# Nanobody interface with a HicB-like antitoxin

The target is the HicB-like antitoxin of toxin-antitoxin system domain-containing protein.

Target sequence: MRLVITMYPDDEDGGWVVECPAIPGCISEGDTKEEALENIQEAIVLCLDVRRAKGMPLIVETYEIEVAA

Starting nanobody, numbered sequentially along the chain: EVQLVESGGGLVQPGGSLTLSCAASGFISSDALMAWYRQAPGKKRELVAGIIDEGNISYMDSVKGRFTISRDNAKNSVYLQMNSLRAEDTAVYYCATLGSYPYSSRYPVNRALWGQGTLVTVSS

A model of the two together, with the target as the first chain:
Amino acid sequence: MRLVITMYPDDEDGGWVVECPAIPGCISEGDTKEEALENIQEAIVLCLDVRRAKGMPLIVETYEIEVAA
Amino acid sequence: EVQLVESGGGLVQPGGSLTLSCAASGFISSDALMAWYRQAPGKKRELVAGIIDEGNISYMDSVKGRFTISRDNAKNSVYLQMNSLRAEDTAVYYCATLGSYPYSSRYPVNRALWGQGTLVTVSS
């Protein structure tokens, strides 16, 4: 399974915050980009298992939209 | 920091039974997922069973009807009752949970927490 993640620096504490938009609430962090990527991969696995246990769809739908910017 | 310790692994004959235990050494929310994974030599780690509470349980297909996951929040523990064991059940079994903690005043973050594993060998 391939999933898109977003990553951004944490201005207050340093390090990196990572999120998986297709799985609401699946957020992790790391002191380096590499650590954050590793942590979100493991968090995703268990977040999917939470959704399985609850009988929910594994991921939500994601869409691309065009905006005037 | 929460630590997970598995026990109960060992050598058992085909058709036998074992009970795996996982004790947590810190707070785990009563609505947090606790799960058993396993990894056989040369294979990827795979989900065996997961539990949030009695109404929210999942099993991989090959263990349904043979394995039962249960949770005792008072003892901070999760269990895997394994019956009708087969050679293909031979693996290191890991307890796991999804830790959720405040990262800052803004939002909680998640990290996977893994135990050290307990070896189950099913052989005649």
């Amino acid at each position: 399974m391939r999933l898109v993640i977003t990553m951004y620096p944490d201005d207050e504490d340093g390090g990196w915050v990572v999120e998986c938009p297709a799985i609401p609430g699946c957020i992790s962090e790391g002191d380096t980009k590499e650590e954050a990527l590793e942590n979100i991969q493991e968090a995703i696995v268990l977040c999917l298992d939470v959704r399985r246990a609850k009988g929910m769809p594994l991921i939500v739908e994601t869409y691309e939209i065009e905006v005037a910017a | 920091e929460v630590q997970l310790v598995e026990s109960g692994g060992g050598l058992v004959q085909p058709g036998g039974s074992l009970t795996l235990s996982c004790a947590a050494s810190g707070f785990i929310s009563s609505d947090a997922l606790m799960a058993w994974y396993r990894q056989a030599p040369g294979k990827k780690r795979e989900l065996v069973a997961g539990i949030i509470d009695e109404g929210n349980i999942s099993y991989m297909d090959s263990v349904k009807g043979r394995f039962t996951i249960s949770r005792d929040n008072a003892k901070n523990s999760v269990y895997l009752q394994m019956n009708s064991l087969r050679a293909e059940d031979t693996a290191v079994y890991y307890c796991a949970t999804l830790g959720s903690y405040p990262y800052s005043s803004r939002y909680p973050v998640n990290r996977a927490l893994w135990g050290q594993g307990t070896l189950v060998t099913v052989s005649s």

Every structure and outcome here reflects a computational prediction of the interface, and none is a laboratory measurement.

## CDR3 and its neighbors on the target strand and helix

Round 1 makes the replacement N110→L in CDR3. The backbone of N110 hydrogen-bonds to target strand residues I27 and S28, and its side chain also bonds to the I27 backbone. Predicted affinity for the target improves, and N110→L enters the working design. Leucine keeps the backbone bonds and gives up the side-chain bond. It gains no clear contact, but may better suit the largely nonpolar surroundings.

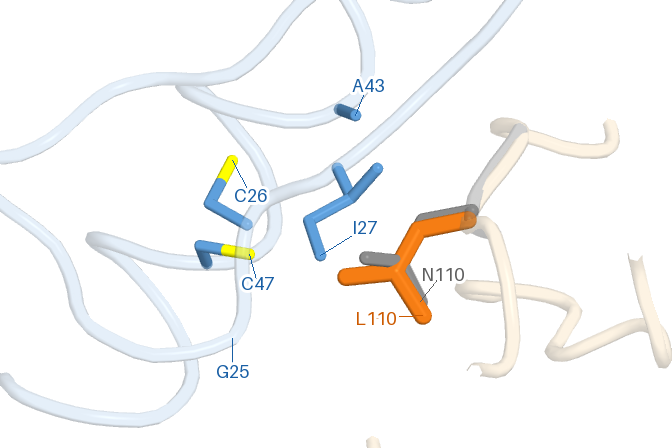
N110→L, with the old side chain in gray, the new one in orange and target G25, C26, I27, A43 and C47 in blue. Only one of the repeated predictions is pictured each time, with dashes for its possible hydrogen bonds; the discussion ignores those that don't recur across predictions.

Round 2 tries L98→G/Y103→F in CDR3. L98 rests against target helix residues A43, L46 and C47, while Y103 hydrogen-bonds to target D10 and contacts V17 and E29. The computed change in binding is a large decrease, and the pair is dropped. The variant cannot be placed reliably on the target. Losing either the leucine's hydrophobic bulk or the tyrosine's hydroxyl could be responsible.

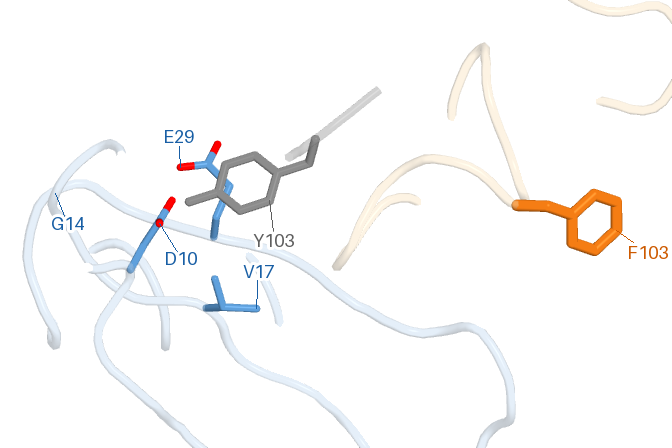
Y103→F laid onto the earlier design's pose, with target D10, G14, V17 and E29.

Round 3 makes L33→G in CDR1, where leucine lies against target helix residues D49 and V50. The prediction is much weaker binding than in the working design, so leucine stays. No dependable bound structure emerges. Glycine probably leaves this part of the helix uncovered and may also loosen the loop.

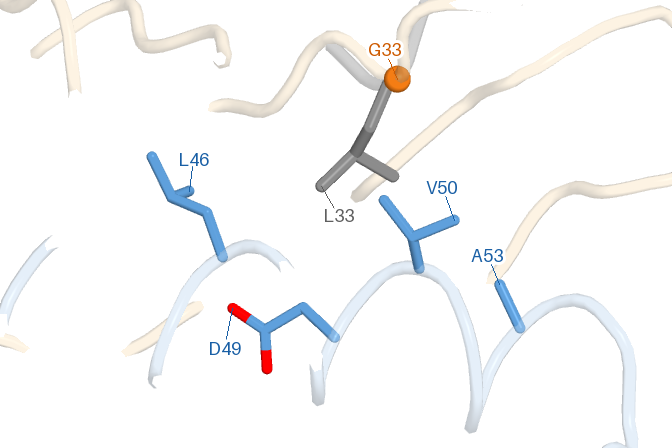
L33→G beside target L46, D49, V50 and A53.

Round 4 tries N56→V/S104→A. In CDR2, N56 contacts target K54, and in CDR3, S104 grazes target D13. Modelled binding under this pair is impaired, and neither replacement is kept. V56 reaches target A53 as well as K54, while A104 stays peripheral. Some contacts form elsewhere, but binder L33, Y37 and I52 lose their hold on target D49, V45 and A53, respectively. This shift along the helix may cost more than it gains.

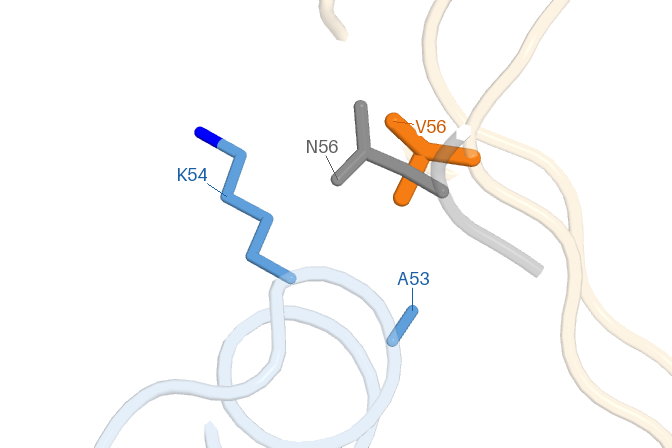
N56→V beside target A53 and K54.

Round 5 combines T97→N/L110→F in CDR3. T97 only brushes target L46, and L110 makes the backbone bonds to target I27 and S28. Predicted affinity falls sharply, and the working design stands. There is no trustworthy pose to inspect. Asparagine might disturb the base of the loop, or the ring might be too bulky beside the strand.

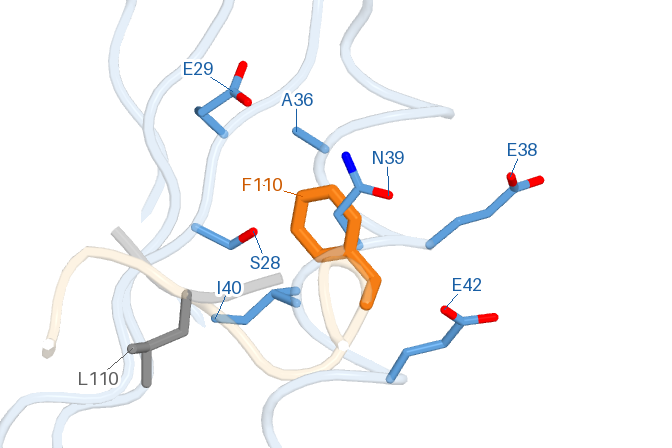
L110→F laid onto the earlier design's pose, with target residues including S28, E29, N39 and E42.

Round 6 tries L33→F/L98→E. Both leucines face the target helix, L33 at D49 and V50, and L98 at A43, L46 and C47. The computed effect on binding is a large decrease, and the pair is discarded. The complex is too uncertain to assign contacts. Burying a carboxylate against a nonpolar patch is generally costly, although this round alone cannot separate the replacements.

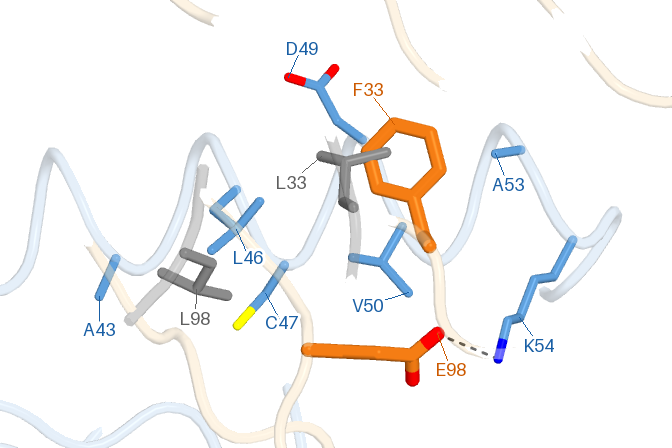
L33→F/L98→E with target A43, L46, C47, D49, V50, A53 and K54.

Round 7 makes A96→M at the start of CDR3, where alanine has only marginal contact with target L46. Binding is predicted to be far weaker than in the working design, which retains alanine. The variant has no reliable placement. A plausible explanation is that the loop base lacks room for a long side chain.

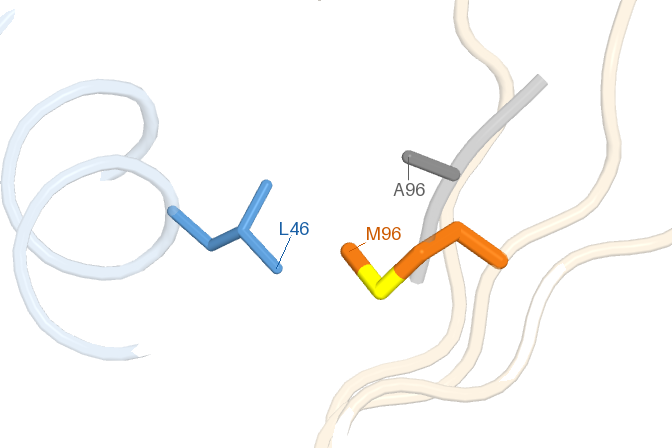
A96→M near target L46.

Round 8 tests L33→F alone, again replacing the leucine against target D49 and V50. Modelled binding to the target improves, and F33 is carried forward. The ring touches the same residues, perhaps covering them more fully. Binder S58 picks up target A53, while binder I52 loses target V50 and A53. Since phenylalanine helps by itself, L98→E is the likely cause of the drop in round 6.

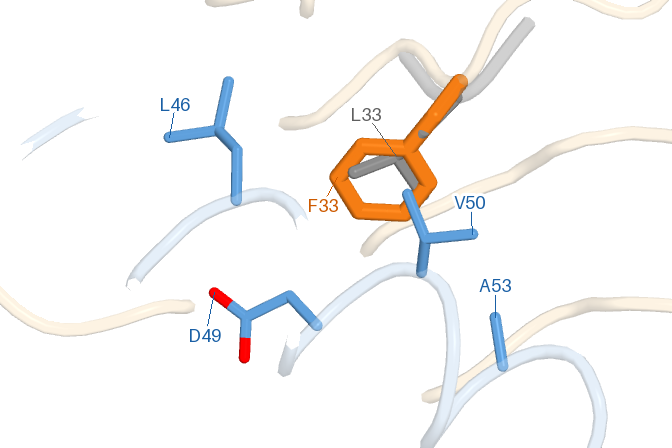
L33→F beside target L46, D49, V50 and A53.

## The interface rim and the CDR3 tip

Round 9 tries G55→R/P108→N. G55 in CDR2 has no consistent target contact, and P108 in CDR3 just skims target I27. Predicted affinity improves, and both replacements join the working design. R55 still has no steady partner, N108 remains marginal, and binder Y103 loses its packing against target D10. The contacts do not explain the gain. A change in loop shape or long-range attraction to the acidic target is possible.

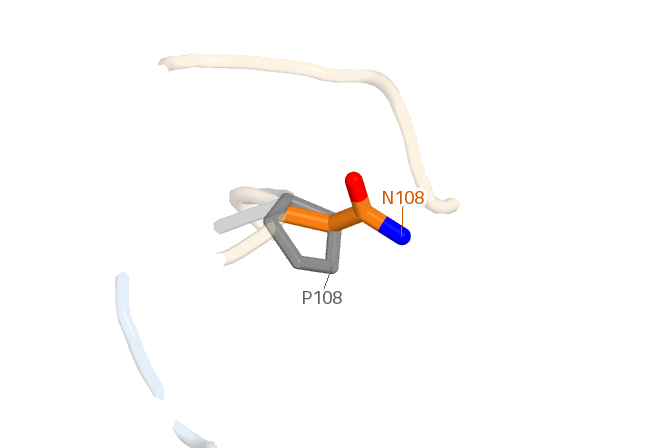
P108→N, with no target residue close enough to be drawn.

Round 10 makes S104→T, at a serine that now has no stable contact with the target. The computed change in binding is essentially none, and serine stays. Threonine reaches target E12, and binder Y107 gains packing against target Y8 and V17, while binder R111 loses target N39. These adjustments seem either minor or mutually cancelling.

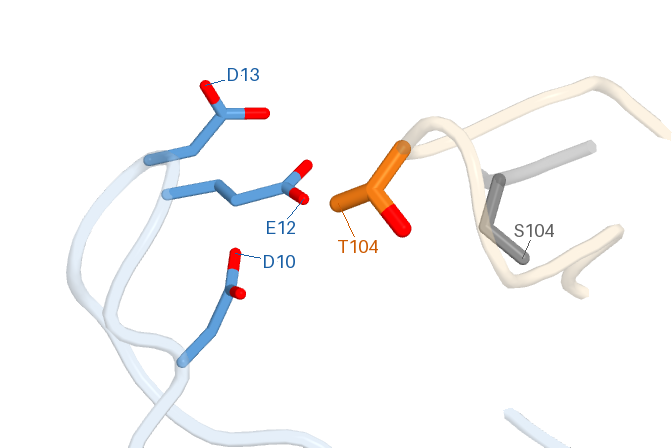
S104→T near target D10, E12 and D13.

Round 11 makes Y103→N, replacing a tyrosine that hydrogen-bonds to target D10 and leans on V17. The prediction puts binding about level with the working design, which keeps tyrosine. Asparagine only grazes target D10, D13 and E29, and binder Y107 loses its hydrogen bond to target Y8. This tolerance suggests that the lost tyrosine interactions contribute little overall.

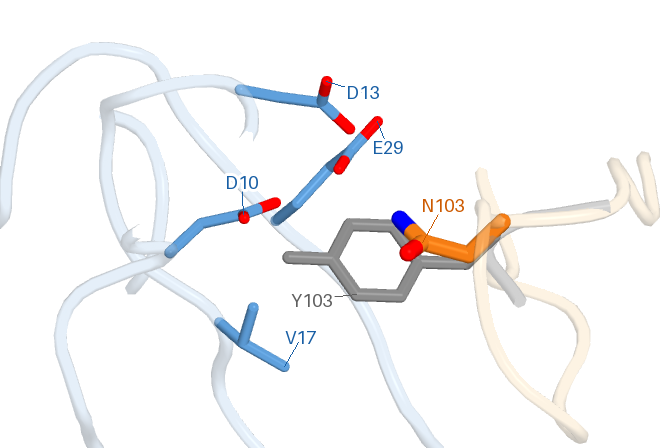
Y103→N with target D10, D13, V17 and E29.

Round 12 combines Y103→R/Y107→F. Y103 engages target D10 and V17 as before, while Y107 hydrogen-bonds to target Y8 and contacts I27. Modelled binding under this pair is improved, and both are adopted. R103 forms salt bridges with target D10 and E29 and a hydrogen bond to the G14 backbone. F107 gives up the Y8 bond and lies against target V17 and I27. Matching charge to the acidic patch and a nonpolar ring to its hydrophobic neighbor probably helps, though neither replacement is tested alone.

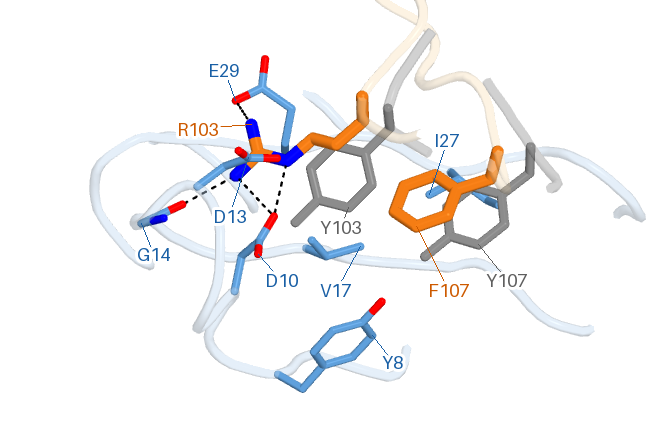
Y103→R/Y107→F with target Y8, D10, D13, G14, V17, I27 and E29.

## The CDR3 base, strand pairing and acidic patch

Round 13 makes T97→P, where threonine lightly touches target L46. Predicted affinity is greatly reduced, and threonine stays. No credible complex is obtained. Proline removes a backbone hydrogen-bond donor and restricts the chain. Together with the asparagine variant in round 5, this is consistent with T97 supporting the shape of CDR3.

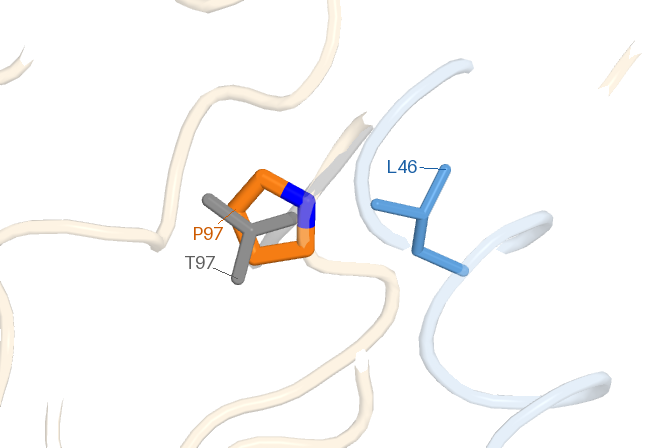
T97→P laid onto the earlier design's pose, near target L46.

Round 14 tries N56→Y/L110→P. N56 contacts target K54, and the L110 backbone bonds to target I27 and S28. Computed binding shows a large decrease, and neither replacement is retained. The binding mode is unresolved. Proline could disrupt the backbone pairing with the strand, but the larger side chain at binder position 56 may also contribute.

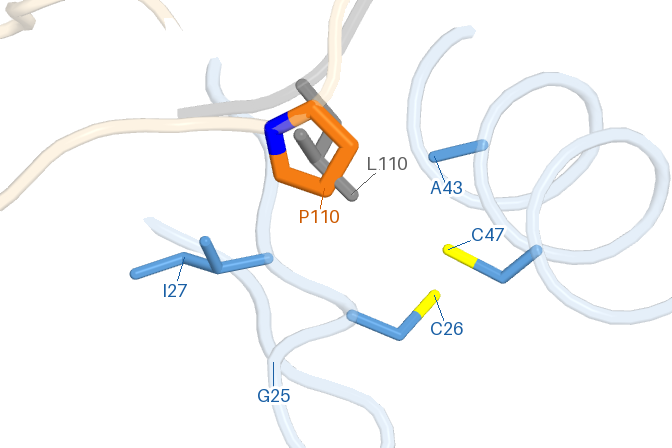
L110→P with target G25, C26, I27, A43 and C47.

Round 15 makes F33→L/L110→F. F33 covers target D49 and V50, while L110 pairs with the target strand. The prediction is far weaker binding than in the working design, which stays as it is. Both positions keep their partners, but contacts rearrange along the helix: binder Y37 moves from target L46 to V45, and binder R111 loses target N39. Undoing round 8 probably costs something, and F110, present in round 5 too, may crowd its site.

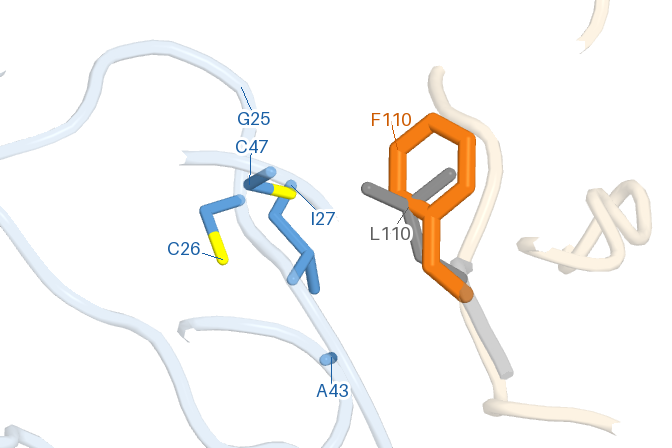
L110→F with target G25, C26, I27, A43 and C47.

Round 16 tries L110→N/R111→H. Next to the strand-pairing L110, R111 forms a salt bridge with target E29 and contacts N39. Modelled binding is impaired, and the pair is set aside. N110 adds side-chain hydrogen bonds to the backbone of target G25 and I27. H111 contacts target E29 and N39, with a hydrogen bond in place of the salt bridge. The added polar bonds apparently do not offset the combined loss of leucine and positive charge.

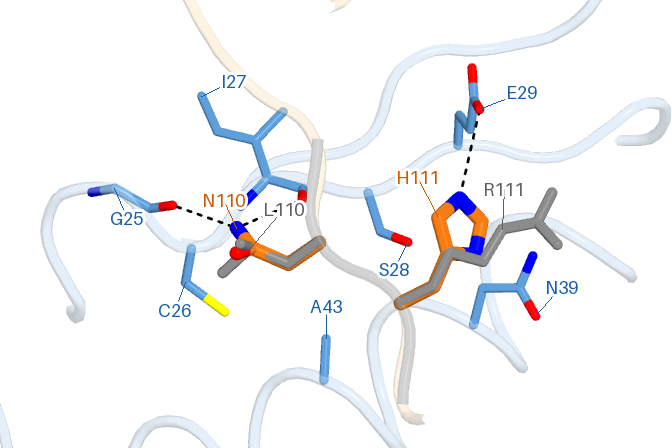
L110→N/R111→H with target G25, C26, I27, S28, E29, N39 and A43.

Round 17 combines V109→Y/L110→R. V109 lies along target I27, S28 and E29, beside the backbone bonds of binder L110. Predicted affinity is reduced, so neither is kept. R110 preserves those bonds, but Y109 no longer touches target I27. Binder L98 also loses target A43, while binder R103 gains target D13. Extra bulk or a charge in nonpolar surroundings may unsettle the fit.

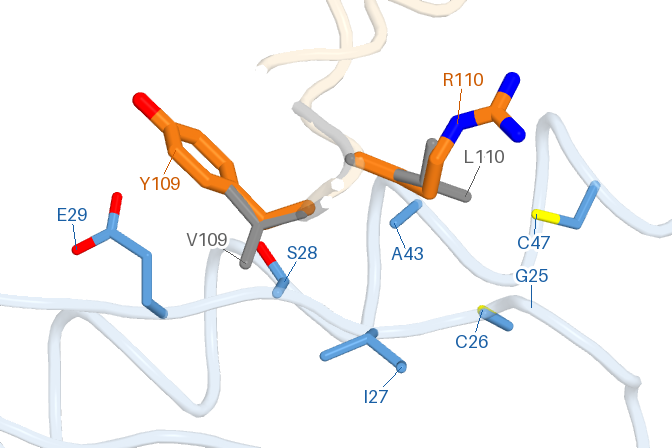
V109→Y/L110→R with target G25, C26, I27, S28, E29, A43 and C47.

Round 18 tries R103→I/R111→F. R103 forms salt bridges with target D10 and E29 and bonds to the G14 backbone, while R111 pairs with target E29 and touches N39. The computed change in binding is a decrease, and both arginines stay. I103 only skims target V17 and E29, and F111 rests against target E29 and N39. Losing the salt bridges is the likely cause, although each position's share is unknown.

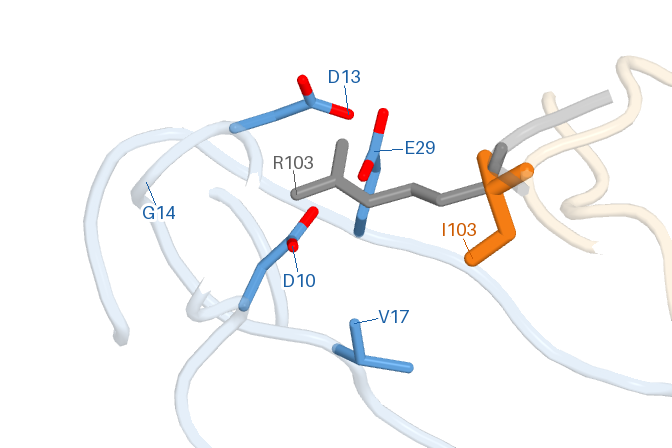
R103→I with target D10, D13, G14, V17 and E29.

## The whole interface

The best design overall is the working design from round 12, carrying L33→F/G55→R/Y103→R/Y107→F/P108→N/N110→L. It is predicted to bind far better than the starting nanobody, and its interface is modelled with confidence.

Final sequence: EVQLVESGGGLVQPGGSLTLSCAASGFISSDAFMAWYRQAPGKKRELVAGIIDERNISYMDSVKGRFTISRDNAKNSVYLQMNSLRAEDTAVYYCATLGSYPRSSRFNVLRALWGQGTLVTVSS

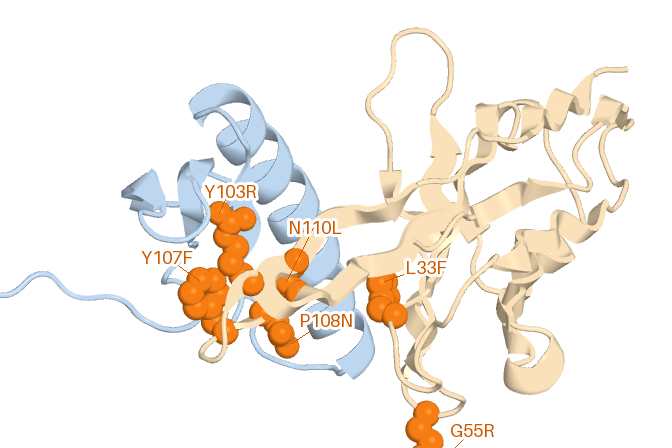
The final complex, with the target in pale blue, the binder in pale orange and side chains that differ from the start as orange spheres.

Along the target helix, the predictions favor hydrophobic cover: an aromatic ring at binder position 33 over target D49 and V50, and leucine at 98 against target A43, L46 and C47. The nanobody's framework, never varied here, adds polar contacts from Y37 to target D49 and from R45 and W114 to target E42.

Along the target strand, they favor backbone pairing through binder position 110, with leucine as its side chain and nonpolar V109 and F107 against target I27. The target's acidic D10 and E29 are best matched by the combination of binder R103 and R111. Binder position 104 tolerates threonine, while R55 and N108 help as a pair without a clear contact explanation.

The predictions disfavor glycine at binder position 33, methionine at 96 and proline at 97, and probably glutamate at 98. On the evidence of combined replacements only, it also seems best to avoid glycine at 98, phenylalanine, proline or arginine at 110, and removing the arginines that face the acidic patch.